# Fitting an antibody to a charged site on a YopX domain protein

A charged surface poses a difficult problem for a binder. Water already solvates its side chains well, so a polar group buried at the interface needs a new partner to repay the water it loses. Our target, a YopX protein domain-containing protein, presents such a site: a glutamate-rich loop lies near strands that mix lysine and arginine with nonpolar residues.

Target sequence: MEIFTPRKLKFKAWNQEEKLLMRLNSIDCNRGELFKKNHILLQFTGMLDKQEEEIYEMDILLKGNVKYLVRWDEVNTGWCYSLASVPENYKPLLAKEAAEFIRLKSYFED

The binder is an antibody Fv, made of heavy-chain and light-chain variable domains.

Starting design: VH: QVQLQESGPGLVKPSQTLSLTCSFSGFSLLTDFLSVGWIRQPSGKGLEWLAYIRYDDEIYYNPSLKSRLTISKDTSKNQVSLKITSVTAADTAVYFCARFYLNYIDYWGQGTLVTVSS VL: DIQMTQSTSSLSASVGDRVTITCRASQRIDKVLAWYQQKPGKAVKLLIYYVDFLASGVPSRFSGSGSGTDYTLTISSLQQEDFATYFCQQKDKHRWTFGQGTKLEIK

Backbone model:
């Protein structure tokens, strides 16, 4: 008998004061909305890159020498990727396609 | 600013356990993409990766040495430790602690020589 | 099982020379490849990552290239301080493998 379970919810965070990308041991909740004071929460996409590294929201991915930004598509409700300079020209990010990229860094890192 | 420093016994007798400690500053293992690990270099030879503990708390060992290696961390002290059991003369090397940044190694300690001898 | 081979163990050159150091993988690899410089008495230094990205603070005379199985580090105009041993490194998932090293001796 198979039982369906919810997906794992995992986050990393950009600490706005310290300017560090970090994992948190706790996240706050206000009426069902997650937050952490002075942090930008970045959601795990559920997908792995070519090296089996976890891909998070706002990660920069490499394919060849081209860098792509991972974002949430509010219109089609899914993860997508684009050149940061041309965000309107985006494509859906699917697990099979994600495995062709190399995770480089987060958008917030220099 | 980023620094890693190895601390070890210098001399270890065969069959004993070699214990190494890496103390680091200028970063934390809570930072995404960062990991701390160990690489060794026998005299006049190439580099051999031993183990690392990743930013997401996953631990990985060199398969050829896995049965003898234990890596651990103390996040509150900014320390990572390595133990190698049942050492022989083949374990004589300079041992480096290093910061692994996702797919490459961006900062290395100076290394500490460990000699395995009677 | 991926092996990295630097077929030249030692190389001599003069200040001002263009030097190329090669690294070959036993099978095709991702472009997850880096180059390091090791000098006696000093910490190992990252030079190049992801085949051709120059690490911070590394002089522009250093460059990298390659794809598939063949990768190179190039020093366009050799300087006195470039005497060192150079290692390539690849990563396949969570396994880290180094080349044997190429010692660059300046005449």
């Amino acid at each position: 008998m198979e039982i369906f379970t919810p997906r794992k919810l995992k986050f990393k965070a950009w600490n706005q004061e310290e300017k560090l990308l970090m994992r948190l041991n706790s996240i706050d909740c206000n009426r069902g909305e997650l937050f952490k004071k002075n942090h930008i929460l970045l959601q795990f996409t559920g997908m792995l890159d070519k090296q089996e590294e976890e891909i998070y929201e706002m990660d920069i991915l490499l394919k060849g020498n081209v860098k792509y930004l991972v974002r949430w598509d509010e219109v089609n409700t899914g993860w997508c990727y684009s050149l940061a300079s041309v965000p309107e020209n985006y494509k859906p990010l699917l697990a099979k396609e994600a495995a062709e990229f190399i995770r480089l860094k987060s958008y917030f890192e220099d | 600013q980023v620094q890693l420093q190895e601390s070890g016994p210098g001399l270890v007798k065969p069959s004993q356990t070699l214990s190494l400690t890496c103390s680091f500053s200028g970063f934390s293992l809570l930072t995404d993409f960062l990991s701390v690990g160990w690489i060794r270099q026998p005299s006049g030879k190439g580099l051999e990766w031993l183990a690392y503990i990743r930013y997401d708390d996953e631990i990985y060992y060199n398969p050829s040495l896995k049965s003898r290696l234990t890596i651990s961390k103390d996040t509150s002290k900014n320390q990572v430790s390595l133990k190698i059991t049942s050492v022989t003369a083949a374990d004589t090397a300079v041992y480096f602690c290093a910061r692994f940044y996702l797919n490459y190694i961006d900062y290395w300690g100076q290394g500490t020589l460990v000699t395995v001898s009677s | 099982d991926i092996q990295m081979t630097q077929s030249t163990s030692s190389l001599s050159a003069s200040v001002g020379d263009r030097v190329t150091i090669t690294c070959r993988a036993s099978q095709r690899i991702d472009k997850v490849l880096a180059w390091y410089q090791q000098k006696p008495g000093k910490a190992v230094k990252l030079l190049i990552y992801y085949v051709d990205f120059l690490a911070s603070g590394v002089p522009s005379r250093f460059s990298g290239s390659g794809s598939g199985t063949d990768y190179t580090l190039t020093i366009s105009s050799l300087q006195q301080e470039d005497f060192a041993t150079y290692f390539c490194q690849q990563k396949d998932k969570h396994r880290w493998t180094f080349g044997q090293g190429t010692k660059l001796e300046i005449k």

Residues are numbered sequentially along each chain. All structures and binding effects here are computed rather than measured, and they may be mistaken. Each trial is compared with the working design, the best variant up to that point.

## Trial 1: heavy-chain L30P and L102I, light-chain K91Q

Heavy-chain Leu30 grazes target Arg23, heavy-chain Leu102 rests against target Glu53 and Arg103, and light-chain Lys91 forms a salt bridge with that same glutamate. There is reason to expect that L30P, L102I and K91Q together make binding much weaker, so they are set aside.

The variant cannot be placed reliably on the target. Proline restricts the backbone, isoleucine moves a branch point, and glutamine removes a charge; any of these could contribute.

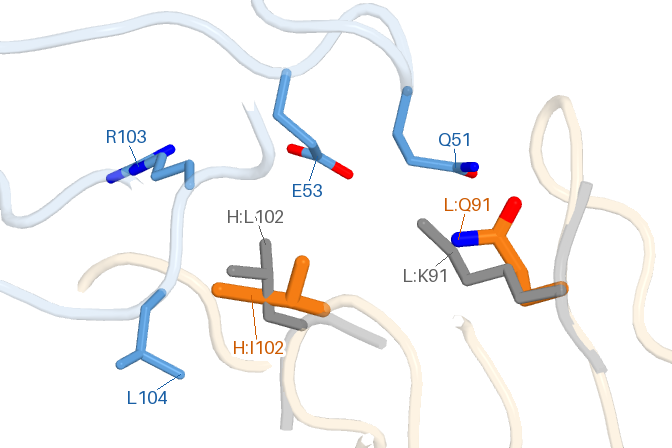
Heavy-chain L102I and light-chain K91Q are laid onto the earlier pose, with old side chains gray, new ones orange, and target Gln51, Glu53, Arg103 and Leu104 blue. Only one of the repeated predictions is pictured each time, with dashes for its possible hydrogen bonds; a bond that most other predictions lack is treated as absent in the text.

## Trial 2: heavy-chain L30F

L30F puts an aromatic ring in place of the CDR-H1 leucine that brushes target Arg23. Assuming the binder acquires it, the complex is predicted to be about as stable as before. Leucine stays.

Heavy-chain Phe30 makes a backbone-to-backbone hydrogen bond with target Arg23 and lies against target Asn25. Added contacts need not bring a net gain.

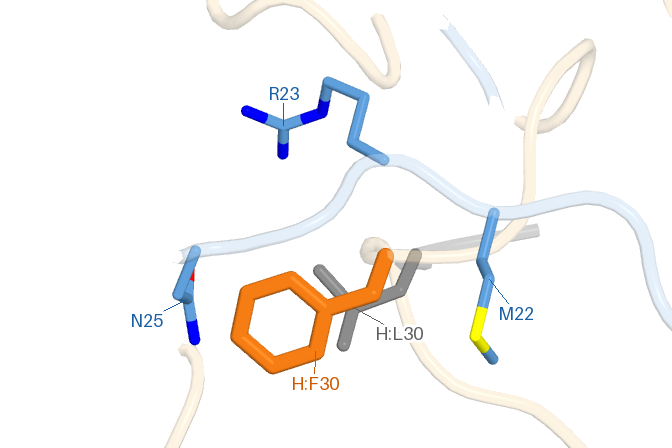
Heavy-chain L30F is shown with target Met22, Arg23 and Asn25.

## Trial 3: heavy-chain L102D

L102D introduces an acid where the CDR-H3 leucine meets target Glu53 and Arg103. Due to this change, the modelled interaction is severely undermined, and leucine is retained.

No dependable bound arrangement emerges. Aspartate is costly to strip of water, and repulsion from target Glu53 may outweigh any attraction to the arginine.

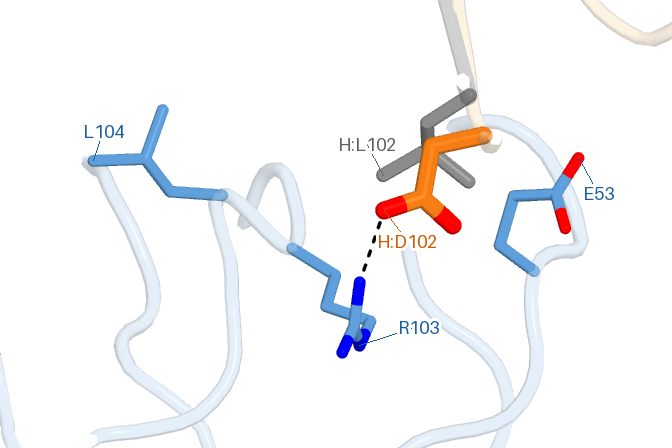
Heavy-chain L102D is shown with target Glu53, Arg103 and Leu104.

## Trial 4: heavy-chain R54H

R54H replaces a CDR-H2 arginine that only just reaches target Glu53. Should it be adopted, the target is expected to be held about equally tightly. The working design keeps arginine.

Heavy-chain His54 hydrogen-bonds to target Glu53, and heavy-chain Tyr55 settles against that glutamate. These gains may simply offset the loss of a nearby positive charge.

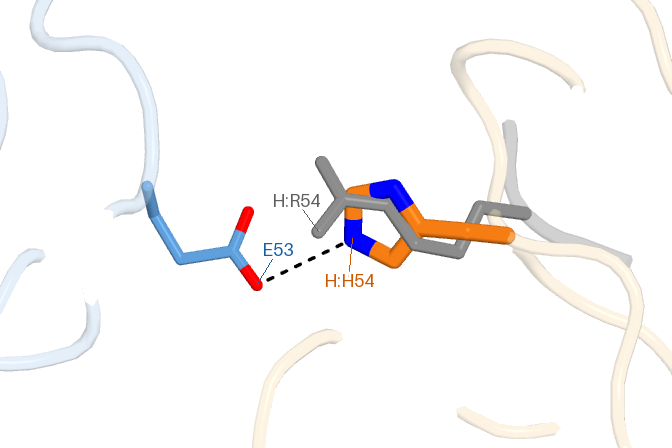
Heavy-chain R54H is shown with target Glu53.

## Trial 5: light-chain K91R

K91R exchanges one base for another in CDR-L3, where lysine pairs with target Glu53. There is reason to expect that this makes binding stronger, and it enters the working design.

Light-chain Arg91 keeps the salt bridge, lies against target Glu53, and adds backbone-mediated hydrogen bonding with target Gln51. That glutamine gains a hydrogen bond with heavy-chain Asn103 while losing contact with light-chain Asp30 and Val32. Arginine's broad guanidinium group probably helps by engaging a carboxylate and the neighbouring backbone at once.

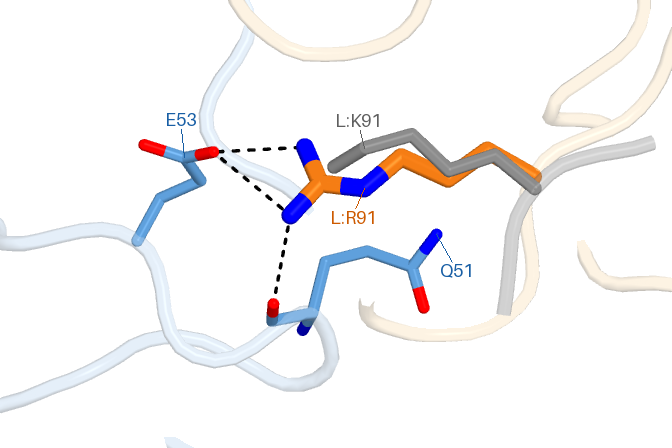
Light-chain K91R is shown with target Gln51 and Glu53.

## Trial 6: light-chain D92T

D92T removes the charge of an aspartate that skims target Gln51. With this change, the complex is predicted to be roughly as stable as before, so aspartate remains.

Light-chain Thr92 touches the glutamine just as lightly, suggesting that neither side chain contributes much.

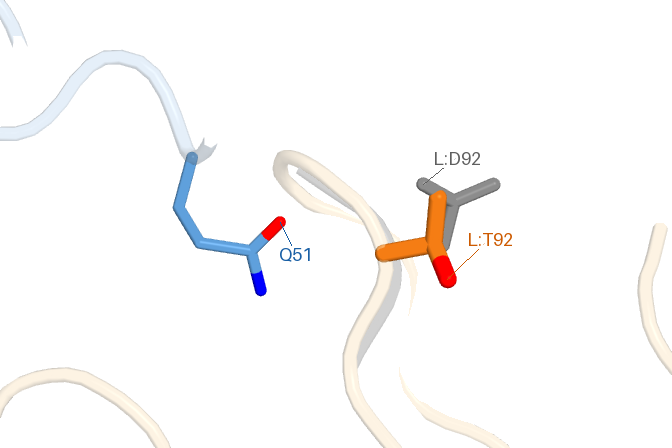
Light-chain D92T is shown with target Gln51.

## Trial 7: heavy-chain T31Q

T31Q lengthens a CDR-H1 residue whose backbone hydrogen-bonds to the backbone of target Arg23. Due to this change, the computed interaction is reinforced, and it is carried forward.

Heavy-chain Gln31 only brushes target Leu20, Leu21 and Met22, but its neighbours change partners. Heavy-chain Leu30 takes over the backbone bond, and heavy-chain Asp32 gains packing and a salt bridge with target Lys12. Heavy-chain Phe33 and Tyr55 lose some packing around target Arg23. The benefit likely comes from how the whole loop sits.

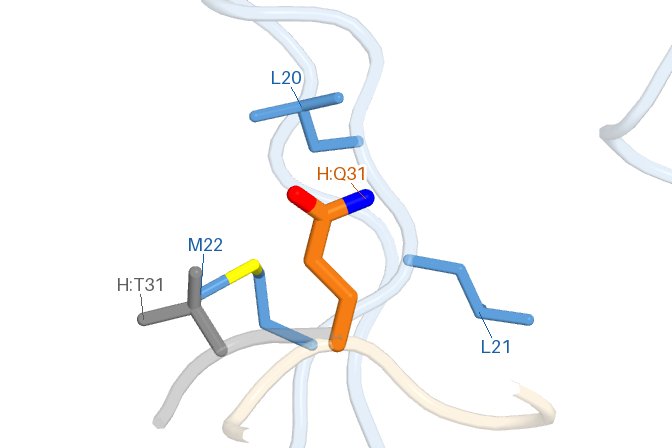
Heavy-chain T31Q is shown with target Leu20, Leu21 and Met22, with the old binder laid onto the new pose.

## Trial 8: heavy-chain L30F

L30F now replaces a leucine that bonds backbone to backbone with target Arg23. Should it be adopted here, the target is predicted to be held about as tightly, and the working design stands.

Heavy-chain Phe30 still bonds to that arginine through its backbone, which needs no particular side chain. Heavy-chain Tyr55 gains packing against target Arg23 but loses its hydrogen bond to target Glu53, and heavy-chain Asp32 loses a salt bridge to target Arg103. The exchanges appear to cancel.

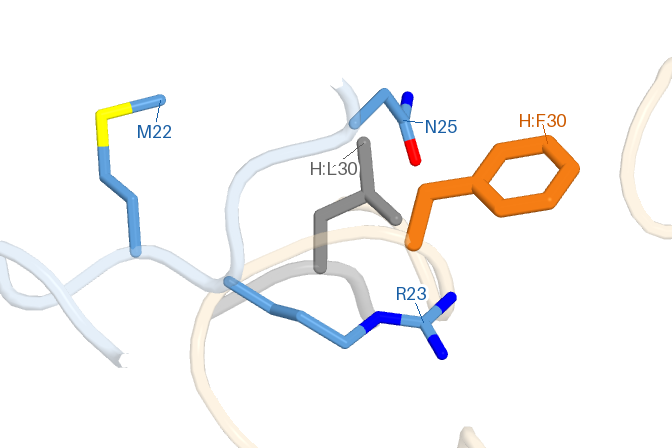
Heavy-chain L30F is shown beside target Met22, Arg23 and Asn25.

## Trial 9: heavy-chain Y55Q

Y55Q replaces a CDR-H2 tyrosine that hydrogen-bonds to target Glu53 and, through its backbone, to target Arg23. There is reason to expect weaker binding, so tyrosine stays.

Heavy-chain Gln55 leans on the arginine but makes neither bond. The rigid ring probably holds a polar group at a distance that the shorter, flexible glutamine cannot match.

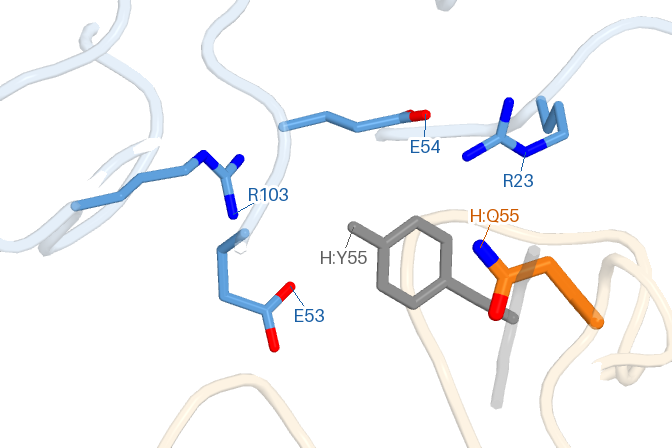
Heavy-chain Y55Q is shown with target Arg23, Glu53, Glu54 and Arg103.

## Trial 10: heavy-chain L102V

L102V shortens the nonpolar side chain lying against target Glu53 and Arg103. Assuming the binder acquires it, the complex is predicted to be far less stable. It is not kept.

Heavy-chain Val102 touches the glutamate but no longer the arginine. An unfavourable approach between heavy-chain Asp56 and target Glu54 also disappears, without rescuing the variant. Leucine's reach and shape seem to matter beyond its nonpolar character.

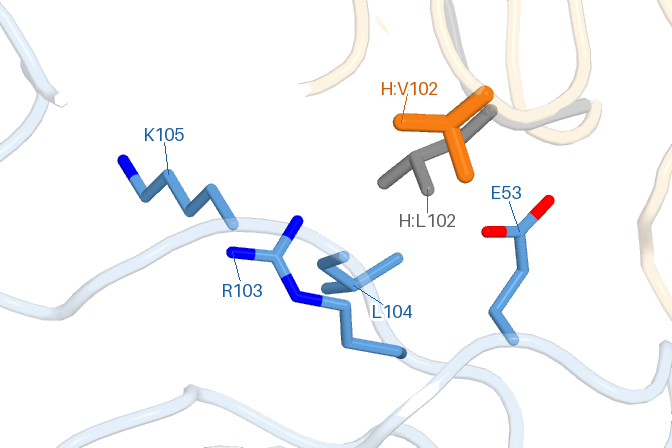
Heavy-chain L102V is shown with target Glu53, Arg103, Leu104 and Lys105.

## Trial 11: heavy-chain Q31W, light-chain D30Y and F53Y

Heavy-chain Gln31 grazes target Leu20 through Met22, light-chain Asp30 pairs with target Lys50, and light-chain Phe53 covers target Lys67 and Leu104. Due to Q31W, D30Y and F53Y together, the modelled interaction is undermined, and none is retained.

Heavy-chain Trp31 takes the backbone-to-backbone bond with target Arg23, while heavy-chain Asp32 loses target Lys12. Light-chain Tyr30 touches target Lys50 without a salt bridge, and light-chain Tyr53 hydrogen-bonds to target Lys67 but leaves Leu104. The lost charge pairs are a plausible cause, though no single change can be blamed.

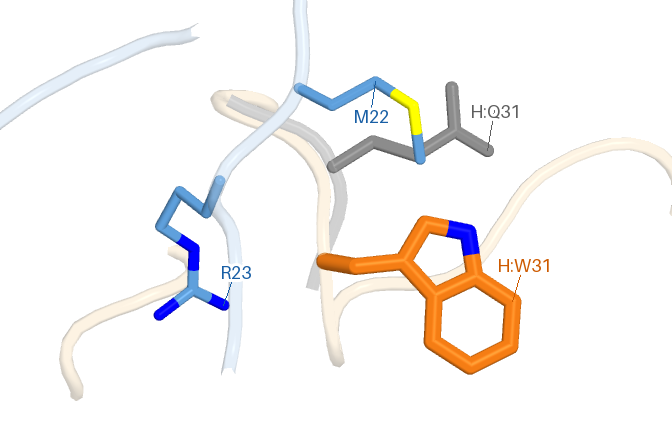
Heavy-chain Q31W is shown with target Met22 and Arg23, with the old binder laid onto the new pose.

## Trial 12: heavy-chain L30F and F33G, light-chain F53W

Heavy-chain Leu30 bonds to the backbone of target Arg23, and heavy-chain Phe33 lies against target Leu21, Arg103, Lys105 and Glu109. Light-chain Phe53 rests on target Lys67 and Leu104. Should L30F, F33G and F53W be adopted, the target is expected to be held much more tightly. All three join the working design.

Heavy-chain Phe30 keeps the backbone bond and adds packing against target Arg23, which also gains a salt bridge with heavy-chain Asp57. Heavy-chain Gly33 makes no lasting contact, and light-chain Trp53 keeps its predecessor's partners. Some contacts vanish, including the hydrogen bond from heavy-chain Tyr55 to target Glu53.

The contacts alone do not explain so large a gain. Glycine may relieve crowding, or tryptophan may cover its patch better. L30F alone makes little difference, which points to the other changes or to the combination.

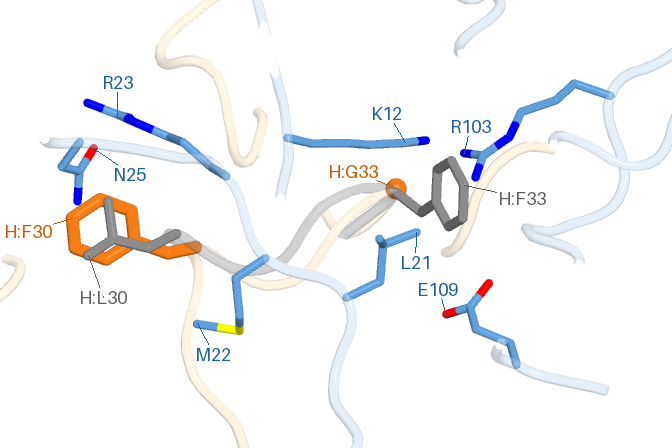
Heavy-chain F33G and L30F are shown with target Lys12, Leu21, Met22, Arg23, Asn25, Arg103 and Glu109.

## Trial 13: heavy-chain L102R, light-chain V32L and R91S

Heavy-chain Leu102 touches target Glu53, light-chain Val32 touches target Gln51, and light-chain Arg91 engages both. There is reason to expect that L102R, V32L and R91S make binding far weaker, so the working design is unchanged.

Heavy-chain Arg102 pairs with target Glu109 and bonds to the backbone of target Leu104, but approaches the target's positive Lys12 and Arg103. Light-chain Leu32 adds contact with target Ile102, while light-chain Ser91 merely grazes target Gln51. Repulsion and the loss of the light-chain arginine's bonds may both contribute.

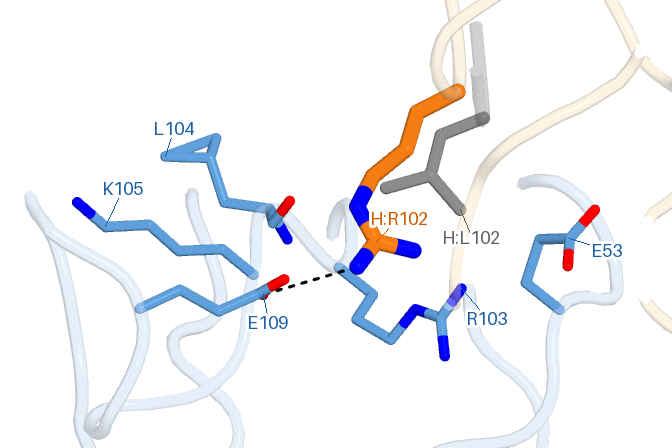
Heavy-chain L102R is shown with target Glu53, Arg103, Leu104, Lys105 and Glu109.

## Trial 14: light-chain R91Y

R91Y places a neutral ring where arginine bonds with target Gln51 and Glu53. Assuming the binder acquires it, the complex is predicted to be much less stable. Arginine stays.

Light-chain Tyr91 rests on target Gln51 without the hydrogen bonds or salt bridge, and heavy-chain Leu102 loses contact with target Glu53. Bulk apparently cannot substitute for a well-placed positive charge here.

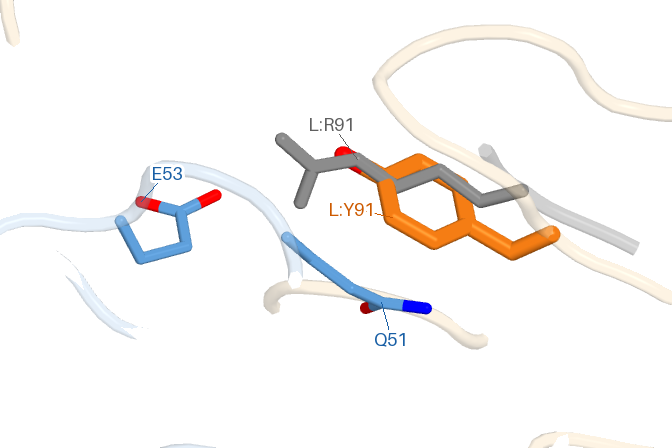
Light-chain R91Y is shown with target Gln51 and Glu53.

## Trial 15: heavy-chain Q31T

Q31T returns threonine to a position where glutamine now lies against target Leu20 and Met22. Due to this change, the computed interaction is undermined, and glutamine is retained.

Heavy-chain Thr31 touches target Met22 and takes the backbone bond with target Arg23 from heavy-chain Phe30. Heavy-chain Asp32 again loses target Lys12. This mirrors trial 7 and supports the inference that glutamine helps position the loop.

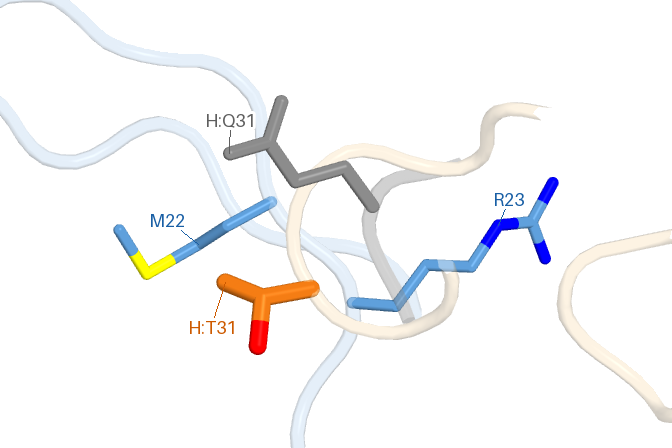
Heavy-chain Q31T is shown with target Met22 and Arg23, with the old binder laid onto the new pose.

## What this target wants from a binder

The best design is that of trial 12, predicted to bind far better than the start, with a confidently modelled interface. It carries heavy-chain L30F, T31Q and F33G, and light-chain F53W and K91R.

Final design: VH: QVQLQESGPGLVKPSQTLSLTCSFSGFSLFQDGLSVGWIRQPSGKGLEWLAYIRYDDEIYYNPSLKSRLTISKDTSKNQVSLKITSVTAADTAVYFCARFYLNYIDYWGQGTLVTVSS VL: DIQMTQSTSSLSASVGDRVTITCRASQRIDKVLAWYQQKPGKAVKLLIYYVDWLASGVPSRFSGSGSGTDYTLTISSLQQEDFATYFCQQRDKHRWTFGQGTKLEIK

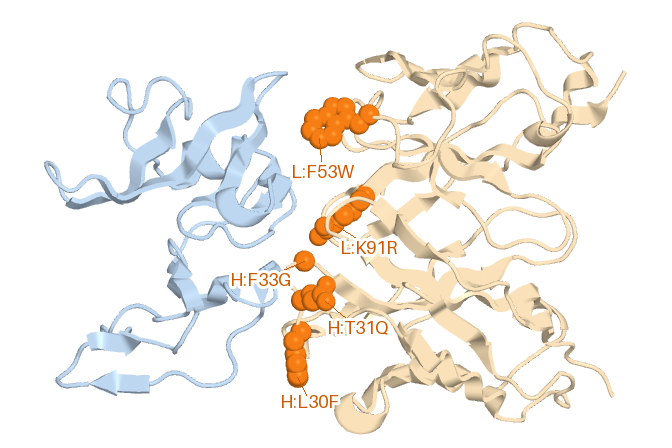
The final complex is shown with the target pale blue, the binder pale orange, and side chains that differ from the start as orange spheres.

Around target Gln51 and Glu53, the predictions favor arginine at light-chain 91, for charge and hydrogen bonding, and leucine at heavy-chain 102, for nonpolar reach. Near target Leu20 through Arg23, they favor tyrosine at heavy-chain 55 and glutamine at heavy-chain 31, the latter accompanying a salt bridge from heavy-chain Asp32 to target Lys12. Phenylalanine at heavy-chain 30, glycine at heavy-chain 33 and tryptophan at light-chain 53 are favored as a set. Heavy-chain 54 and light-chain 92 tolerate the alternatives tried.

The predictions argue against shortening or charging heavy-chain 102, neutralizing light-chain 91, removing the ring at heavy-chain 55, and placing threonine at heavy-chain 31. Even on this charged surface, they favor side chains whose shape fits as well as their charge.